# Designing a minibinder against an Elusimicrobiota nucleotidyl transferase domain

This site poses a problem of mixed chemistry. Exposed hydrophobic side chains lie close to acidic ones, among stretches of open backbone, and a binder must cover the greasy surface while accommodating the polar groups around it. The target is a polymerase nucleotidyl transferase domain-containing protein from unclassified Elusimicrobiota, and the binder is a helical protein of 91 residues. Every structure and every effect on binding described here comes from computation, not experiment.

Target sequence: MIDQEIVNRTIPILKSYGVARASIFGSFVRGEQTPKSDIDLLIQPPLGMTLFGLGGLCSDLEDALHRPVDLVQYDFIKPSLRKTIMNEKIDIL

Starting binder: MSKLEKVIKKIKKLAKELKKIKDNDNEKIYEILEELVELLEESGFDEDILEEAKEFLKFAKNNGVKIRYVKSYFKMVEEYFEHLFYELIFQ

Predicted complex (target, then binder):
């Protein structure tokens, strides 16, 4: 079970950027996280969002969550990791 | 090494230089962003991303930016070009 506080802090920020689809994956969904673990997020950016807009979203999430965030677009998942990530992800938005 | 692979390598080098910058060193941040713009202009990859990079540089100079925002931006740029590379080899 993922940390509900992380989810509760993440969802409002994603919505403020117009993101309607997001998932958590990686160590947080496997229960293997440490206090220094990155939070791994998949998102579907809204149409027309720039890369620096995404950078701003990532920075805001890191500020709110007080840890690094690895923000990955669903379409940009590395091919070698796609099956693993898609099987383990937990949708939050 | 393909032209796209060279672009990715140079972007990663700039990102490493960015890690060495203290938050209050705006002039080095602007230099790194300017180098990214020059890299994208020279490479011809990709007109939209080049225009976004120019827009971000202008925003940074007018408003200031936190180093973490710039680092996050570079991560997004890296991911974009890595995705483009994967599409080319898997098409």
């Amino acid at each position: 079970m993922i940390d509900q506080e992380i989810v509760n802090r993440t969802i409002p920020i994603l919505k403020s950027y117009g993101v309607a689809r997001a998932s958590i994956f990686g160590s947080f969904v496997r229960g293997e996280q440490t206090p220094k673990s990155d939070i791994d997020l998949l998102i579907q950016p809204p149409l027309g969002m720039t890369l620096f807009g995404l950078g701003g979203l990532c920075s805001d999430l890191e500020d709110a969550l007080h840890r690094p965030v690895d923000l990955v677009q669903y379409d940009f998942i590395k091919p070698s990791l796609r099956k693993t990530i898609m099987n383990e992800k937990i949708d939050i938005l | 090494m393909s032209k796209l692979e060279k672009v990715i390598k140079k972007i990663k080098k700039l990102a490493k230089e960015l890690k060495k910058i203290k938050d209050n060193d705006n002039e080095k941040i602007y230099e790194i962003l300017e180098e990214l713009v020059e890299l994208l202009e020279e490479s011809g990859f990709d007109e939209d991303i080049l225009e976004e990079a120019k827009e971000f540089l202008k925003f940074a100079k007018n408003n200031g930016v936190k180093i973490r925002y710039v680092k996050s931006y570079f991560k997004m740029v890296e991911e974009y070009f890595e995705h483009l590379f994967y599409e080319l080899i898997f098409q």

The binder approaches with helices 3 and 4. Helix 3 meets the target's T50, L51 and F52. Helix 4 crosses the target helix bearing G55, G56, E62 and D63, passes a strand at L71 to Q73, and reaches the loop around F76. Each trial alters the parent, meaning the best design so far.

## The target's strand and its surroundings

Trial 1 combines E to H at position 52, R to K at position 68 and E to I at position 79, and predicted binding worsens sharply. In the parent, E52 hydrogen-bonds to the backbone of target L51, R68 forms a salt bridge with target D63, and E79 sits near the like charge of target D70. The variant cannot be placed reliably on the target, so its contacts cannot tell us which substitution is responsible.

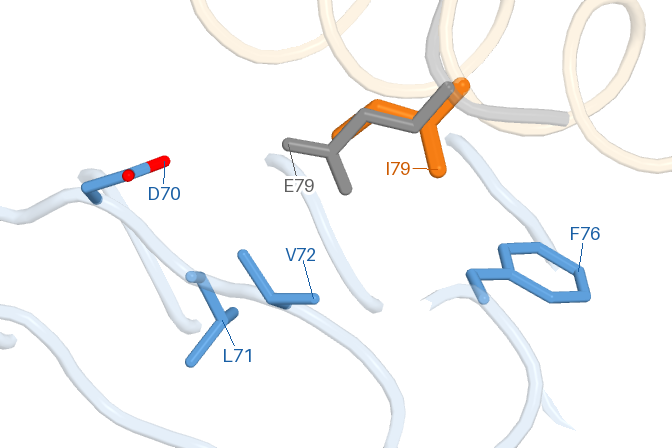
E to I at position 79, with the variant laid onto the parent's pose, near target D70, L71, V72 and F76; the old side chain is gray, the new one orange and the target's residues blue. Only one of the repeated predictions is pictured each time, with dashes for its possible hydrogen bonds; a bond that most other predictions lack is treated as absent in the text.

In trial 2, think of H to L at position 83, in helix 4, as a large downgrade to predicted binding. Histidine touches target F76 and hydrogen-bonds to the backbone of target D75. Leucine keeps the first contact but has no polar atom for the second, and the binder's R68 and F90 also lose contact with target E62 and P79, respectively. The hydrogen bond probably helps hold the helix in place.

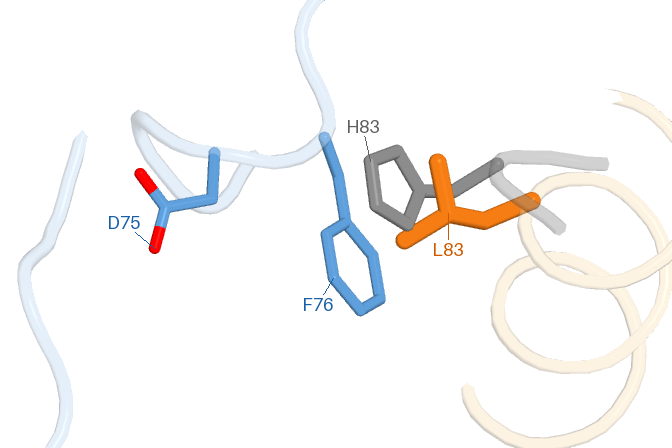
H to L at position 83, beside target D75 and F76.

Trial 3 makes Y to D at position 69, K to Y at position 75 and H to R at position 83. Judged against the parent, these confer greatly diminished binding in the model. They replace a ring lying over target G55 and G56, a salt bridge to target E62, and the histidine just discussed. Again no dependable pose emerges, and the causes cannot be separated.

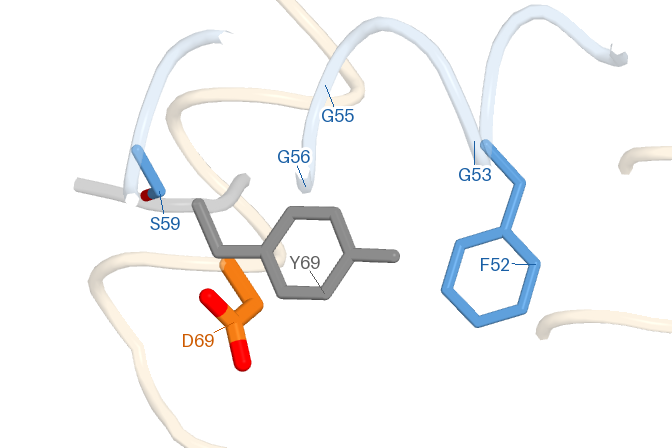
Y to D at position 69, with target F52, G53, G55, G56 and S59.

For trial 4, E to Q at position 79, the predicted outcome is a gain of affinity. Glutamine is about the size of glutamate but uncharged, which should relieve repulsion from target D70. Its amide can both donate and accept hydrogen bonds, and it now engages the backbone of target L71 and Q73 while resting against V72 and F76. This variant becomes the parent.

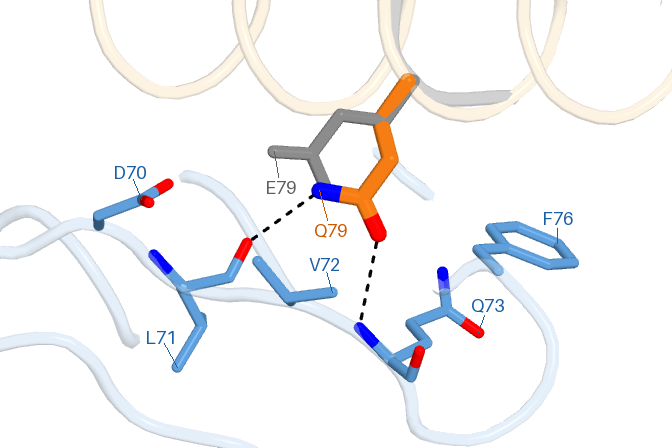
E to Q at position 79, among target D70, L71, V72, Q73 and F76.

## The target helix from F52 to D63

Trial 5 brings E to W at position 55, F to D at position 56 and F to L at position 90, and modelled binding falls steeply. Residues 55 and 56, in helix 3, both touch target F52 in the parent. W55 finds no stable contact, D56 puts a charge against that ring, and L90 no longer reaches target P79. The binder's Y69 also loses its backbone hydrogen bond. Poorer coverage of F52 is a plausible cause, though no substitution is isolated.

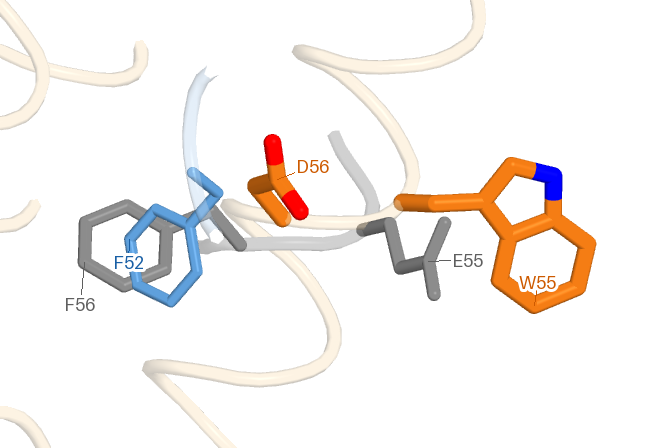
F to D at position 56 and E to W at position 55, around target F52.

Trial 6, with R to Y at position 68, Y to Q at position 69 and S to L at position 72, amounts to a large predicted downgrade. Y68 gives up the salt bridge and only grazes target S59 and D63, while Q69 loses the tyrosine's hold on F52, G55 and G56. L72 does reach target C58, S59 and E62, but the binder's K75 loses its salt bridge to E62. With so much altered, blame remains shared.

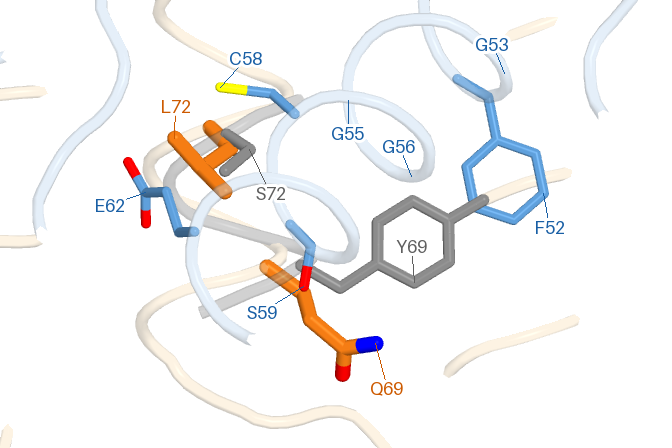
S to L at position 72 and Y to Q at position 69, along target F52, G55, G56, C58, S59 and E62.

Trial 7 makes E to K at position 17, E to N at position 55 and R to Q at position 68. Against the parent, predicted binding is much diminished. Position 17, in helix 1, has no lasting target contact with either side chain. N55 loses touch with target F52, as does the binder's E52, and Q68 trades the salt bridge with target D63 for a hydrogen bond to E62.

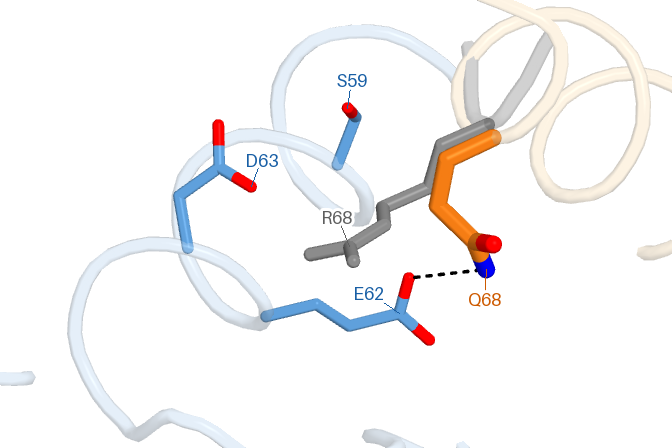
R to Q at position 68, near target S59, E62 and D63.

For trial 8, R to Q at position 68 alone, the prediction is essentially no change in affinity, and the parent stays. Q68 again hydrogen-bonds to target E62, and the binder's K66 picks up the salt bridge to D63, which may compensate. This points to the other substitutions in trial 7, with position 55 the likelier cause because it lies at the interface.

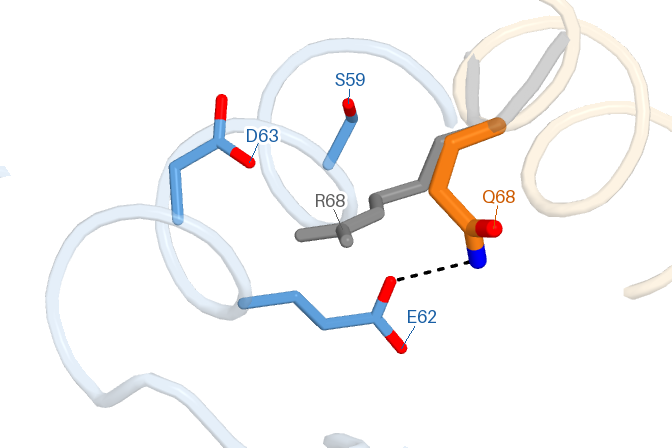
R to Q at position 68 as a single substitution, with target S59, E62 and D63.

In trial 9 it is Y to L at position 69 that is tested, and predicted binding worsens. Glycine has no side chain, so target G55 and G56 offer a shallow surface where the tyrosine ring can lie close. Branched leucine merely brushes it and cannot hydrogen-bond to the backbone of target F52. The binder's E52 and E55 lose contact with F52 too. Hydrophobicity alone appears insufficient here.

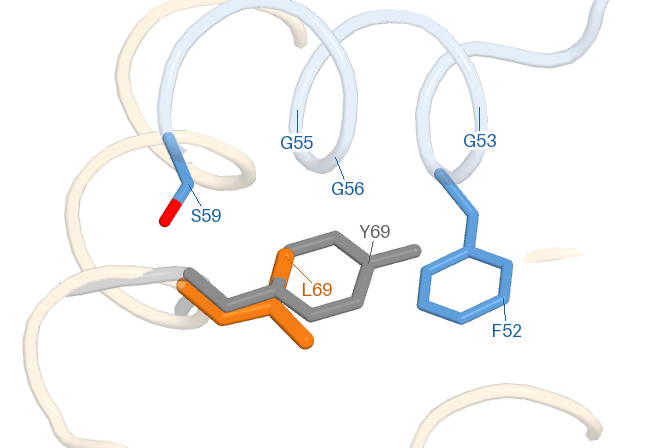
Y to L at position 69, over target F52, G53, G55, G56 and S59.

## Along the binder's helix 4

Trial 10 combines K to E at position 3, S to N at position 72 and Y to W at position 86; think of the set as a predicted upgrade. Position 3 makes no persistent target contact. N72 keeps serine's contacts with target G55 and C58, and its longer amide adds hydrogen bonds to S59 and E62. The larger ring of W86 adds target I77 to K78 and P79. These gains seem to outweigh the binder's K75 losing its bonds to target E62 and V69, although neither can be credited alone. All three substitutions pass into the new parent.

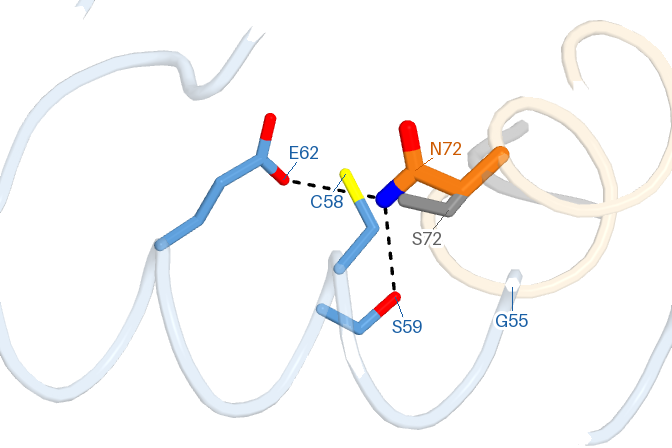
S to N at position 72, with target G55, C58, S59 and E62.

Judged against this parent, trial 11, N to Y at position 72, confers about the same predicted binding and is not kept. Tyrosine spreads across target G55, C58, S59 and E62, retains a hydrogen bond to E62, and swaps the one to S59 for one to the backbone of V69. The position evidently has room for a large polar side chain, but the added contact brings no clear benefit.

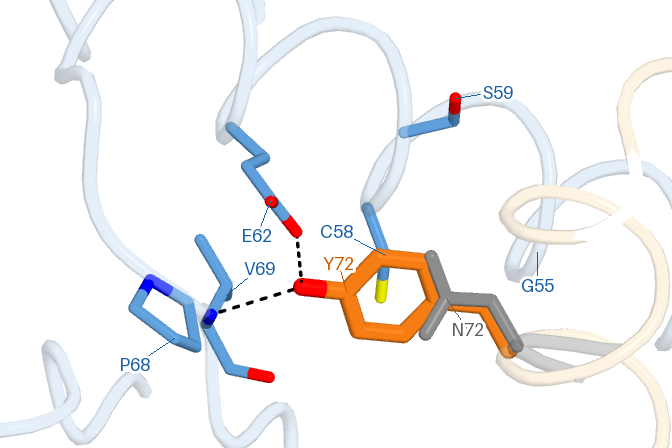
N to Y at position 72, among target G55, C58, S59, E62, P68 and V69.

## Around the target's L51 and F52

For trial 12, E to R at position 52, the predicted outcome is a loss of affinity. Arginine still touches target T50 and F52, but the hydrogen bond to the backbone of L51 disappears. Backbone NH groups at the start of a helix lack partners within it, and a carboxylate can cap them. Arginine, itself a donor, cannot, which probably explains the loss.

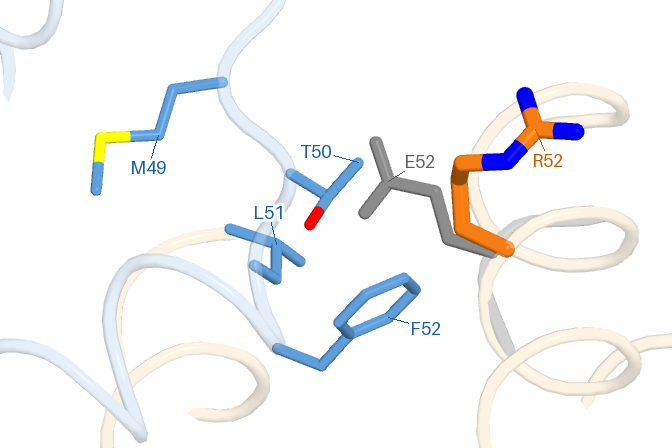
E to R at position 52, beside target M49, T50, L51 and F52.

Trial 13 makes E to D at position 52, Y to F at position 69 and E to K at position 78, and predicted binding holds. D52 hydrogen-bonds to target T50 and the backbone of L51 and F52, consistent with capping. F69 loses the hydroxyl's hydrogen bond but still covers target F52, G55 and G56, while position 78 stays out of steady contact. A gain at one position could be masking a loss at another. The parent is retained.

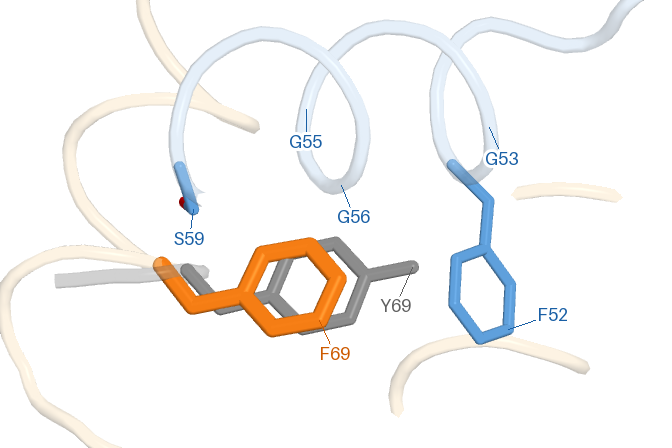
Y to F at position 69, over target F52, G53, G55, G56 and S59.

In trial 14, E to F at position 52 is a large downgrade to modelled binding. The new ring touches only target T50 and cannot cap the backbone, and the binder's E55 loses contact with target F52. Even beside hydrophobic target residues, this position appears to need a good hydrogen-bond acceptor.

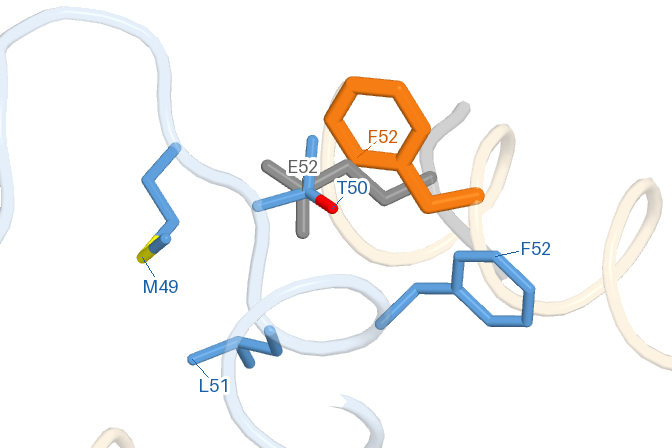
E to F at position 52, with target M49, T50, L51 and F52.

Trial 15 combines E to Y at position 52, E to L at position 55 and Q to K at position 79. Relative to the parent, predicted binding is greatly diminished. Y52 touches target T50 and F52 without the backbone bond, and L55 loses F52. K79 forms a salt bridge with target D70 but gives up glutamine's hydrogen bonds to the strand. The new charge pair does not rescue the combination, and its own effect is unknown.

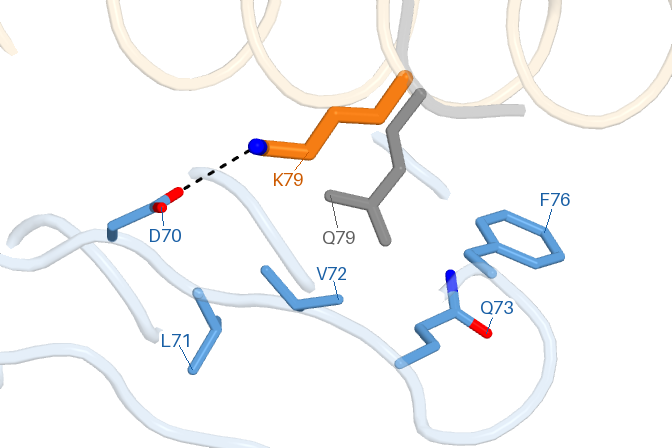
Q to K at position 79, near target D70, L71, V72, Q73 and F76.

For trial 16, Y to H at position 69, affinity is predicted to stay about level, so the parent stands. Histidine loses the packing against target F52 but lies over G55 and G56 and hydrogen-bonds to the backbone of F52 and G56. Taken with phenylalanine and leucine, this suggests that a flat ring matters more than tyrosine specifically.

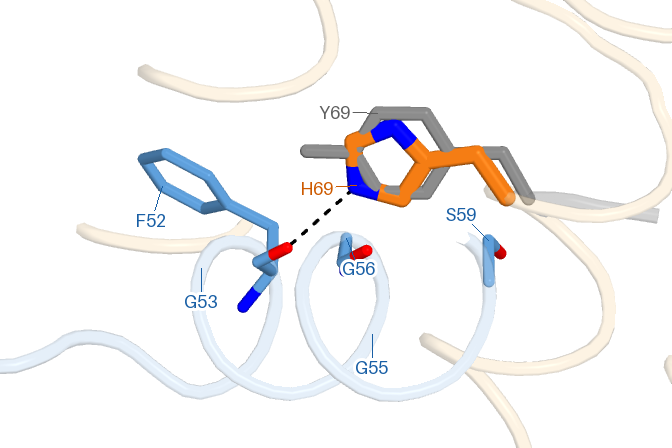
Y to H at position 69, with target F52, G53, G55, G56 and S59.

In trial 17 the substitution is Y to L at position 73, and predicted binding worsens greatly. Tyrosine spans target L51 and F52, whereas leucine reaches only F52. The binder's E55 and Y69 also lose their packing against F52, so the larger ring probably supports the whole cluster.

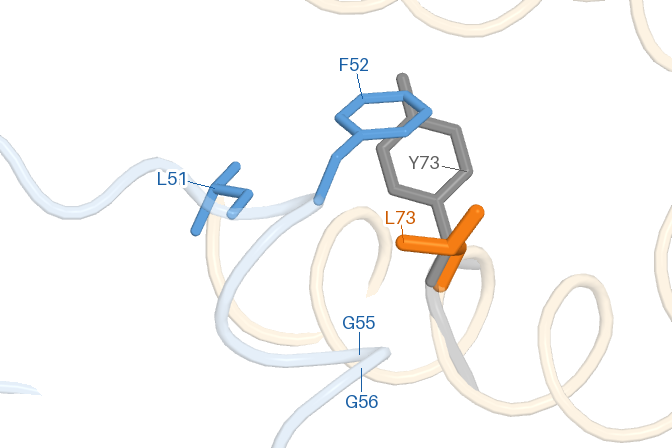
Y to L at position 73, beside target L51, F52, G55 and G56.

## The whole interface

The best design is the one from trial 10, with far better predicted binding than the start and a confidently modelled interface. It carries K to E at position 3, S to N at position 72, E to Q at position 79 and Y to W at position 86.

Final binder: MSELEKVIKKIKKLAKELKKIKDNDNEKIYEILEELVELLEESGFDEDILEEAKEFLKFAKNNGVKIRYVKNYFKMVEQYFEHLFWELIFQ

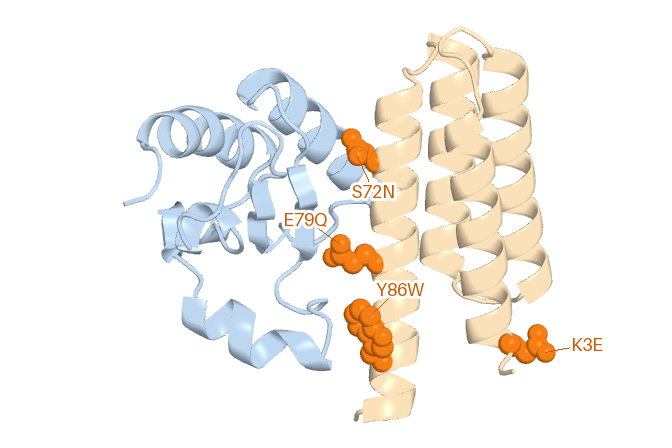
The final complex, with the target pale blue, the binder pale orange and the side chains that differ from the start as orange spheres.

The predictions favor a binder that encloses target L51 and F52, with a large aromatic residue at position 73, supported by I49, F56, M76, V77 and Y80. They favor a flat ring at position 69 over the target's glycines, and a carboxylate at position 52 to cap the target helix. Backbone hydrogen bonds also appear to matter farther along, from an uncharged amide at position 79 and histidine at position 83.

Positions 68 and 72, facing the target's acidic patch, allow some choice among polar side chains: R or Q at 68, and N or Y at 72. Keeping E55 against target F52, and W86 and F90 near target P79, is consistent with the predictions, though none is tested alone. The changes to avoid are leucine in place of the rings at 69, 73 or 83, a basic or aromatic residue at 52, and a negative charge at 79 beside target D70.